The target is the bacterial enamine deaminase RidA.

Target sequence: MYLAGVGAEDENAPQGTIRHLGNPYQQCKYAYDKMKRHLAKHGGTLADVVKQVVYVTDVRYQADVAKCRREEYGEGGPIPANTFLVISGLAIPGMLLEIDVTAVVSK

Starting nanobody, numbered sequentially: QVQLAESGGGLVQAGGSLRLSCAASGRTDSLRGMGWFRQAPGKERDFVAGIFIGNGRPYYADSVKGRFTITRDNYKNTLYLQMDSLKPEDTAVYYCKGSVFNADTYSIKHVWGQGTLVTVSS

Predicted structure:
Amino acid sequence: MYLAGVGAEDENAPQGTIRHLGNPYQQCKYAYDKMKRHLAKHGGTLADVVKQVVYVTDVRYQADVAKCRREEYGEGGPIPANTFLVISGLAIPGMLLEIDVTAVVSK
Amino acid sequence: QVQLAESGGGLVQAGGSLRLSCAASGRTDSLRGMGWFRQAPGKERDFVAGIFIGNGRPYYADSVKGRFTITRDNYKNTLYLQMDSLKPEDTAVYYCKGSVFNADTYSIKHVWGQGTLVTVSS
Repeated sequence: MYLAGVGAEDENAPQGTIRHLGNPYQQCKYAYDKMKRHLAKHGGTLADVVKQVVYVTDVRYQADVAKCRREEYGEGGPIPANTFLVISGLAIPGMLLEIDVTAVVSK
Repeated sequence: QVQLAESGGGLVQAGGSLRLSCAASGRTDSLRGMGWFRQAPGKERDFVAGIFIGNGRPYYADSVKGRFTITRDNYKNTLYLQMDSLKPEDTAVYYCKGSVFNADTYSIKHVWGQGTLVTVSS
């Protein structure tokens, strides 16, 4: 299962609306919340994630994203392969990060 | 090589409670997650609840949220599902699932128990 471009796009608002404008930590927490709900629909959890690619629009967001990720995966446990990239921009104004996810879920 | 064995199923009246157990044995240090699935007659197997071993954080399907509680005893390598306020629609065979991560191949292997029947009478 592949989840491309999981970011802070608001599920309950018109297309292109971003939650938590200006707040990379909260955008990250909301992105993980959506990711976990999508995994659950396919009988999966974060335990089934094998790789992530994290895109941020500014290197200064790294600390907030790292805090968010540590909270979601826990301290000291095994974590998926992770690539972290700083890019010039994302397609939706106000989006500060996106996460691509590769997971192996149960049928 | 992880083996899972469920227990605790049975017949209970609507509104009642049951506690399921899943004992993990073998190479349990390779587990990243454990969870419960259920399959009612003529239906697909559905996710019930799961736990990520890294932070102990539980997850619940919407249909059981607030009624079921998943916990894990790390010392005994045993997963529990406390089922309260049971309804006839909770009737199913409940399966324990383990997620085993192989860091050398970046792959997940799923292991399943044999299942335990829960029947909720009205």

All structures and binding outcomes here come from computed models of the interface, not from measurements.

## Mutant 1: F52M+I108V

According to the model, F52M+I108V likely enhances binding. In CDR2, M52 packs against target L46, A47 and Y73, as the phenylalanine did. In CDR3, V108 keeps target D48 and V50 but loses V104, while binder S99 and Y106 gain packing on target A47 and P80. Less bulk may let the loops settle more closely, though neither mutation is tested alone. This mutant becomes the parent.

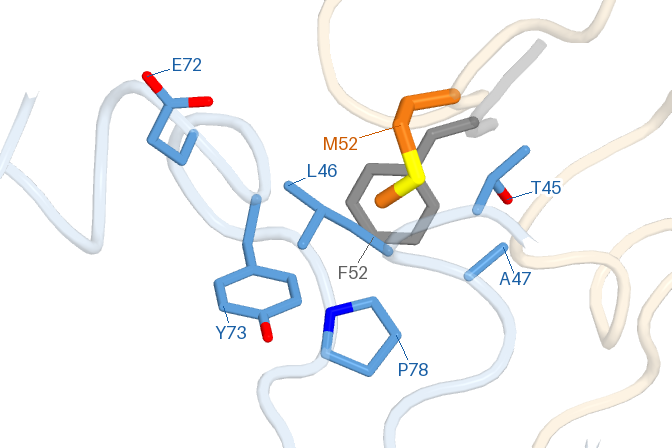
F52M near target L46, A47 and Y73, with the old side chain in gray, the new one in orange and target residues in blue. Each close-up shows one of several predicted models, with close polar atoms joined by dashes; only those that persist from model to model count as bonds in the text.

## Mutant 2: R32K+S99A

Adding R32K+S99A should make binding much weaker. In the parent, CDR1 residue R32 hydrogen-bonds to the backbone of target L46 and V49, and CDR3 residue S99 to target D48. The mutant has no reliable docked structure. Lysine lacks arginine's branched hydrogen-bond donors and alanine lacks the hydroxyl, so either could be responsible.

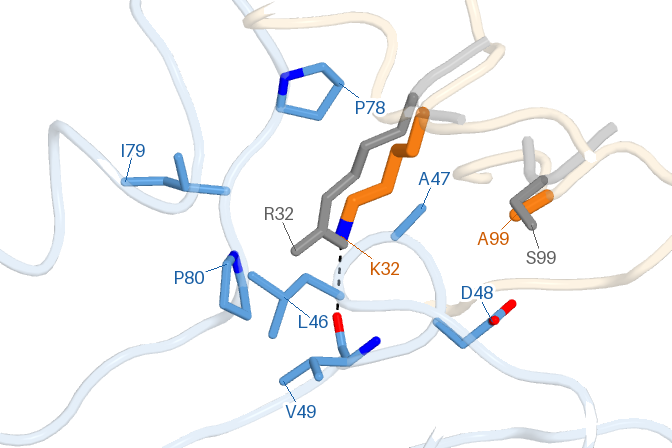
R32K+S99A beside target L46, A47, D48 and V49.

## Mutant 3: F101Y

Against the parent, F101Y is predicted to leave the nanobody a poorer binder. Either ring at this CDR3 position packs on target P78. Elsewhere, binder R32 loses its bond to target L46 and binder Y106 leaves target P80, while binder H110 gains a bond to target S106. The added hydroxyl finds no partner and may disturb nearby packing.

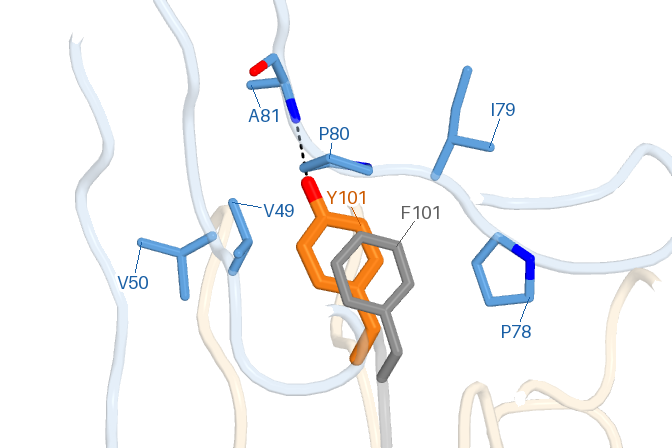
F101Y near target P78 and P80.

## Mutant 4: S99K+H110T

The S99K+H110T mutant shows far poorer predicted binding. Both original CDR3 residues hydrogen-bond to target D48, and H110 also lies along target V104, V105 and S106. The model cannot place the mutant with confidence. Lysine may be too long despite its complementary charge, or threonine too short.

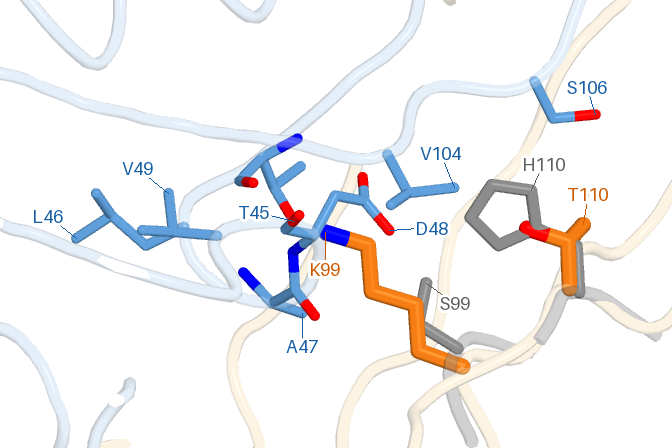
S99K+H110T laid onto the parent's pose, near target D48, V104 and S106.

## Mutant 5: R32Q+Y59D

The model suggests that R32Q+Y59D diminishes binding. Q32 still packs on target A47 and P78, but exchanges backbone bonds at L46 and V49 for one at P78. In CDR2, D59 forms a salt bridge with target K36, giving up the tyrosine's packing on K36, T45 and L46. The new polar contacts apparently fail to repay the combined losses.

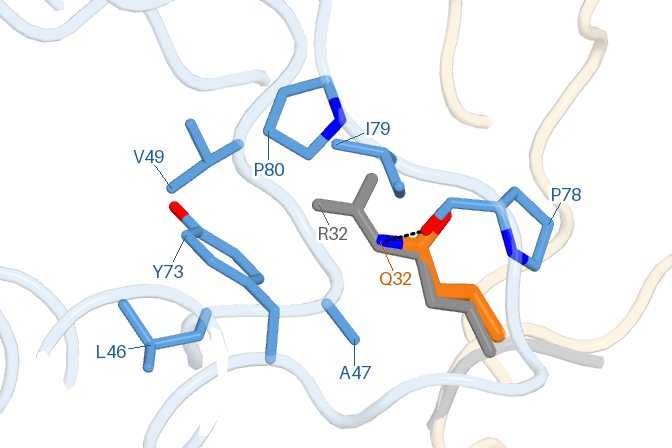
R32Q near target L46, V49 and P78.

## Mutant 6: Y59F

With Y59F, binding should be tighter. The ring stays on target K36 and trades T45 and L46 for R37. Binder H110 gains a bond to target S106, and binder R32 loses its bond to target L46. A nonpolar ring may suit the hydrocarbon stems of these basic helix residues. Y59F is carried forward.

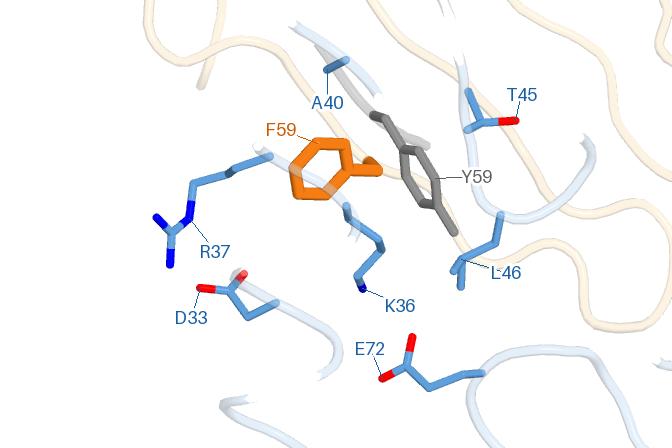
Y59F beside target K36, R37, T45 and L46.

## Mutant 7: M52N

M52N is predicted to make the nanobody a much poorer binder. Methionine covers target L46, A47 and Y73, whereas asparagine yields no dependable complex. A short, polar amide is probably ill suited to this hydrophobic patch.

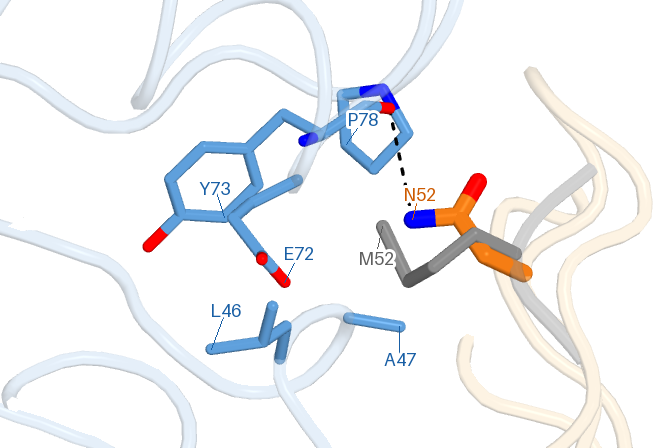
M52N near target L46, A47 and Y73.

## Mutant 8: R57S

The R57S mutant shows essentially unchanged binding in the model. In CDR2, R57 forms a salt bridge with target E72 but sits near the like charges of K29 and K36. Serine makes no lasting contact, so attraction and repulsion may have roughly cancelled. The parent keeps R57.

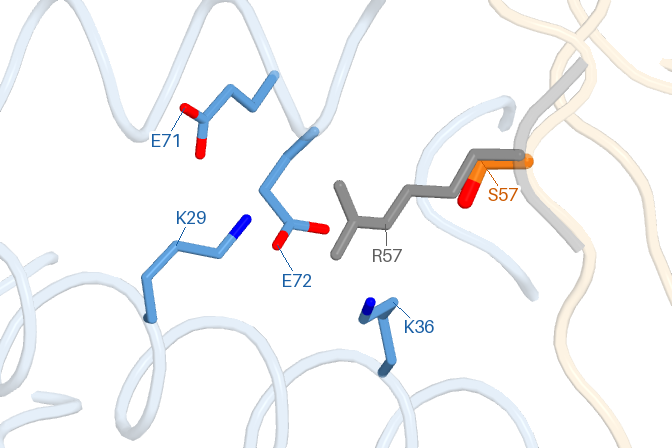
R57S near target K29, K36 and E72.

## Mutant 9: F59D

By the model's account, F59D likely weakens binding. Packing on target K36 and R37 gives way to a glancing contact with K36, and binder H110 loses its bond to target S106. Despite the positive charges here, ring packing seems more useful than a short acid.

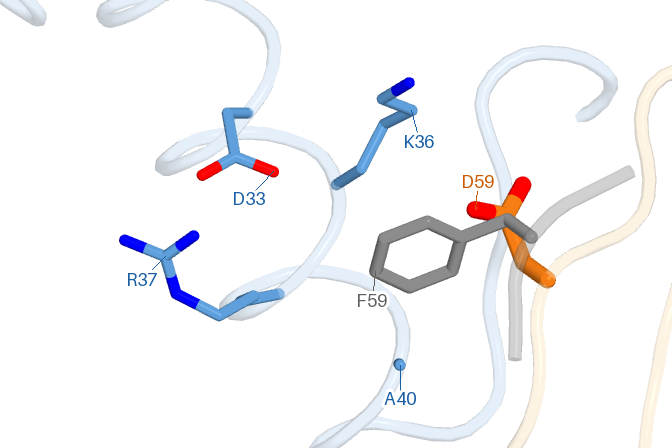
F59D beside target K36 and R37.

## Mutant 10: Y106F

Introducing Y106F should leave binding about the same. Both rings at this CDR3 position pack on target P80 and A81, suggesting that the hydroxyl contributes little. Y106 is retained.

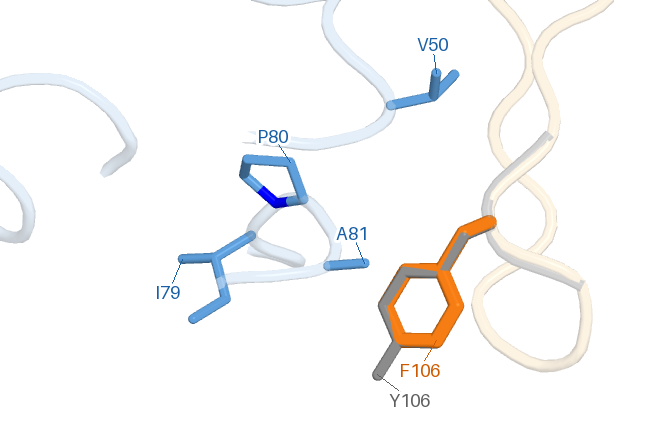
Y106F against target P80 and A81.

## Mutant 11: G33L

Relative to the parent, G33L is expected to give a far poorer binder. This CDR1 glycine only grazes target A47, and with leucine no convincing pose emerges. There may be no room for the side chain, or the loop may need glycine's backbone freedom.

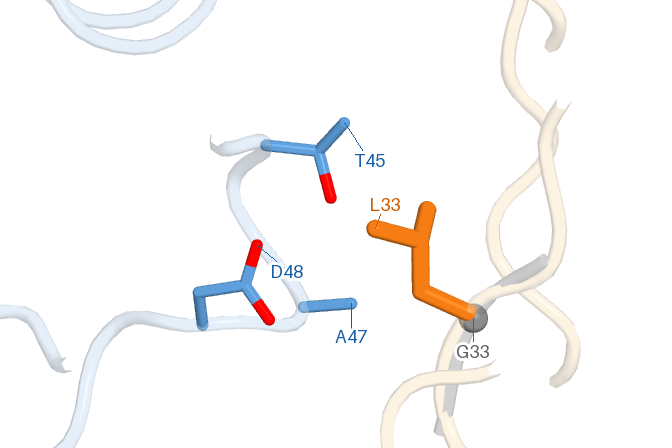
G33L laid onto the parent's pose, near target T45, A47 and D48.

## Mutant 12: G54W+F101V

The G54W+F101V mutant shows much poorer computed binding. In the parent, CDR2 residue G54 lightly brushes target Y73 and G74, and F101 rests on target P78. The mutant's placement is uncertain. Crowding by tryptophan, loss of the ring at 101, or both could explain this.

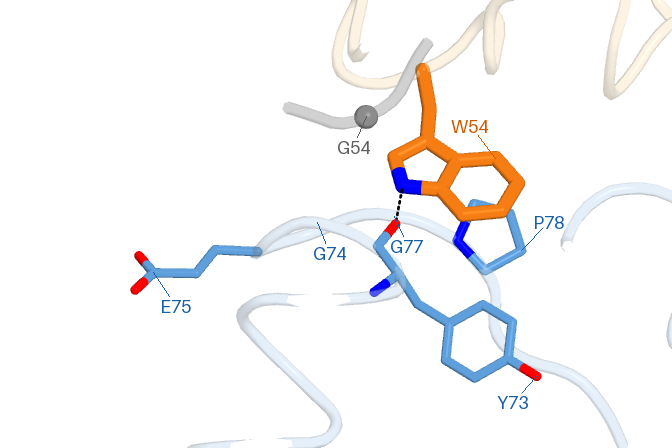
G54W near target Y73, G74 and G77.

## Mutant 13: K97R

In the model, K97R likely strengthens binding. At the base of CDR3, arginine preserves the salt bridge with target D48 and the backbone bond to G43, and also bonds to the backbone of target S106. Binder F37 and W112 gain packing on target K107, and binder V108 on target V104, although binder H110 loses its backbone bond to that valine. The guanidinium group plausibly bridges partners that lysine cannot span. K97R joins the parent.

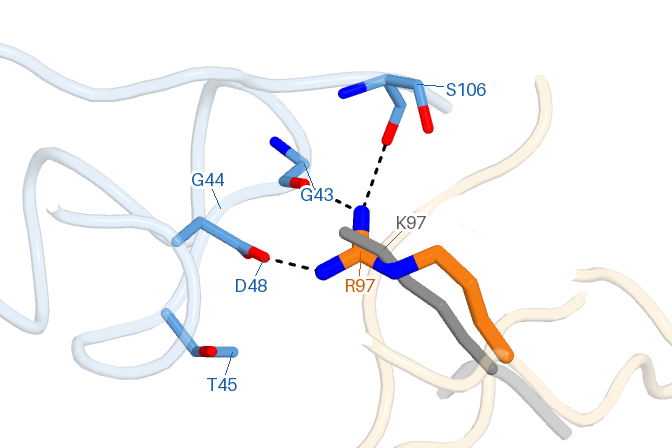
K97R among target G43, D48 and S106.

## Mutant 14: G50N+G54P

Adding G50N+G54P should tighten binding. Both CDR2 glycines had little or no contact with the target. N50 now packs on target T45 and P54 on target G77, while binder R97 gains a further bond to target S106 and binder F37 leaves target K107. The compact side chains may fill gaps, and proline may stiffen the loop, but their contributions cannot be separated. Both are carried forward.

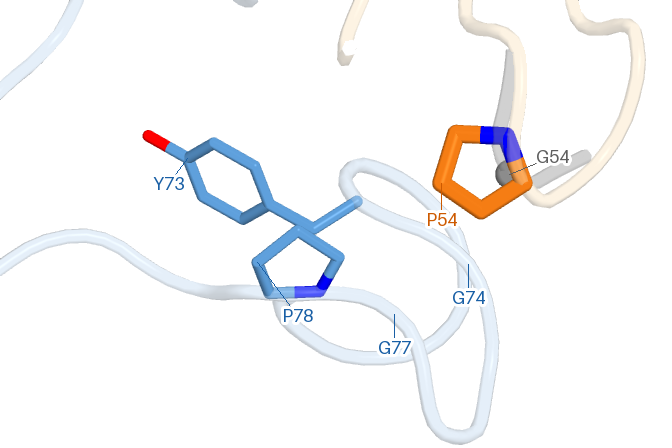
G54P near target Y73, G74 and G77.

## Mutant 15: R32L

R32L is predicted to leave a much poorer binder than the parent. R32 here bonds to the backbone of target A47 and V49 and packs on A47 and P78. Leucine cannot supply these bonds, and the model finds no trustworthy complex. This single mutation supports an anchoring role for the arginine.

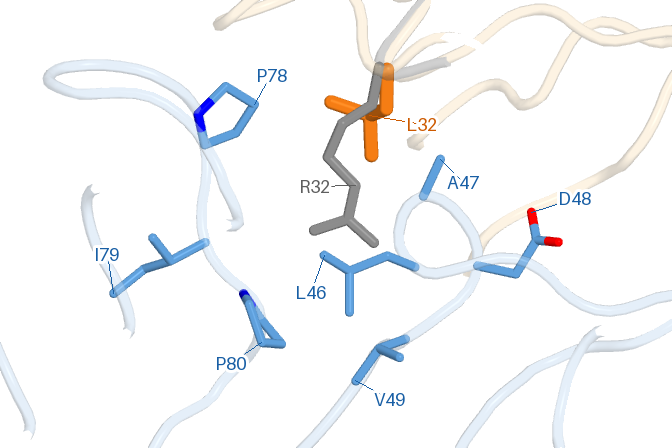
R32L laid onto the parent's pose, near target A47, V49 and P78.

## Mutant 16: F59Y

The F59Y mutant shows far poorer modelled binding. F59 packs on target K36 and R37, and restoring the hydroxyl leaves no well-defined pose. Earlier designs docked with Y59, so the contacts do not explain the size of this loss. The intervening mutations may have made the site less tolerant.

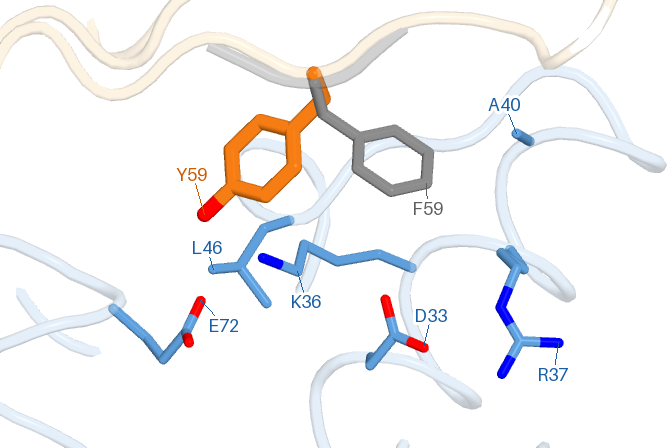
F59Y laid onto the parent's pose, beside target K36 and R37.

## Mutant 17: F59Y+Y106T

From the model, F59Y+Y106T likely diminishes binding greatly. The mutations alter the ring on target K36 and R37 and remove the ring on target P80 and A81, and docking is again unreliable. Because F59Y alone has this effect, the role of Y106T is unresolved.

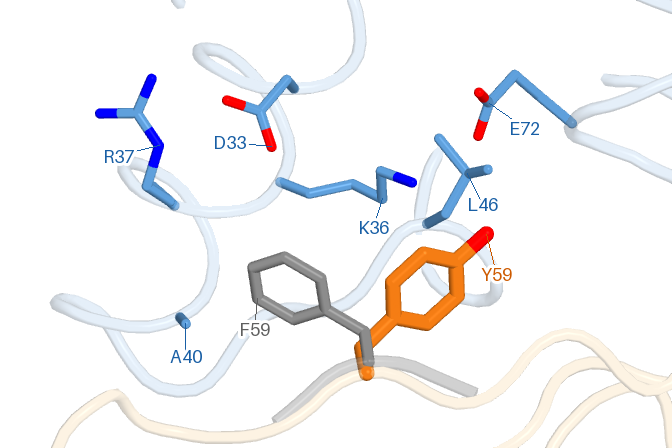
F59Y laid onto the parent's pose, near target K36, R37 and A40.

## Mutant 18: S99W+Y106L

With S99W+Y106L, binding should be much weaker. W99 retains the contacts with target A47 and D48 and adds T45, but L106 no longer holds target P80 or A81. Binder R57 gains contacts with target D33 and E71, while binder R32 loses its bond to target A47, and framework residues E44 and R45 release target K107. These scattered changes suggest a shifted binder, which either mutation could cause.

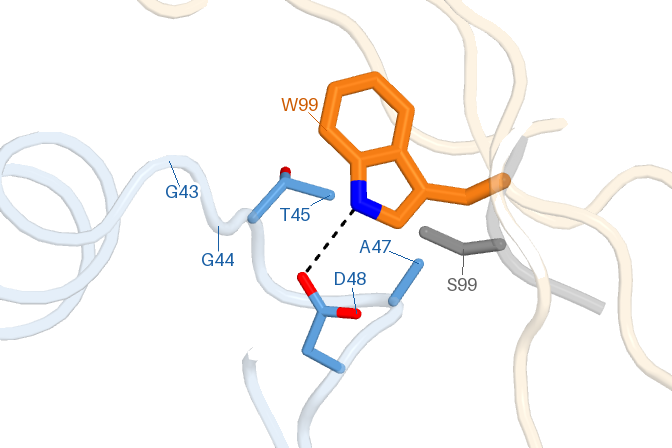
S99W near target T45, A47 and D48.

## What the predictions favor

The best design is mutant 14, which carries G50N+F52M+G54P+Y59F+K97R+I108V. It has a confidently modelled interface and far better predicted binding than the starting nanobody.

Final sequence: QVQLAESGGGLVQAGGSLRLSCAASGRTDSLRGMGWFRQAPGKERDFVANIMIPNGRPFYADSVKGRFTITRDNYKNTLYLQMDSLKPEDTAVYYCRGSVFNADTYSVKHVWGQGTLVTVSS

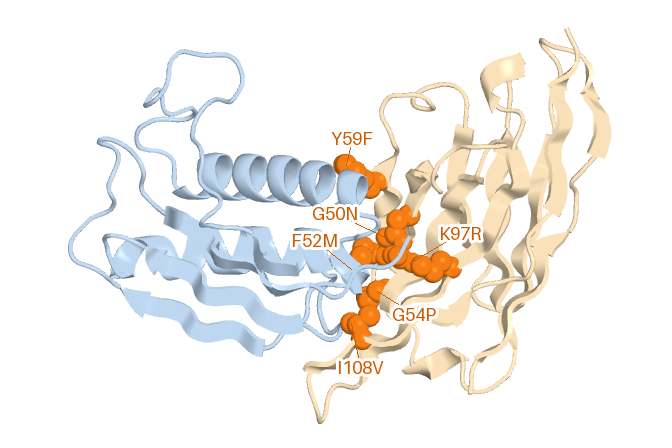
The final complex, with the target in pale blue, the binder in pale orange and the mutated side chains as orange spheres.

The modelled interface centers on target T45 to V50. The predictions favor arginine at binder position 32 to engage this segment's backbone, and arginine at 97 to link target G43, D48 and S106. Binder S99 and H110 also bond to D48, although neither is tested alone.

Around this polar core, the target appears to prefer nonpolar packing from the binder: methionine at 52 on L46, A47 and Y73, phenylalanine at 59 on K36 and R37, phenylalanine at 101 on P78, and either phenylalanine or tyrosine at 106 on P80 and A81. Binder V108 and the N50 and P54 pair are favored in the combinations tested, while R57 seems dispensable.

The predictions argue against replacing binder R32, adding bulk at 33, placing a short polar residue at 52, adding a ring hydroxyl at 59 or 101, and trading the ring at 59 for an acid.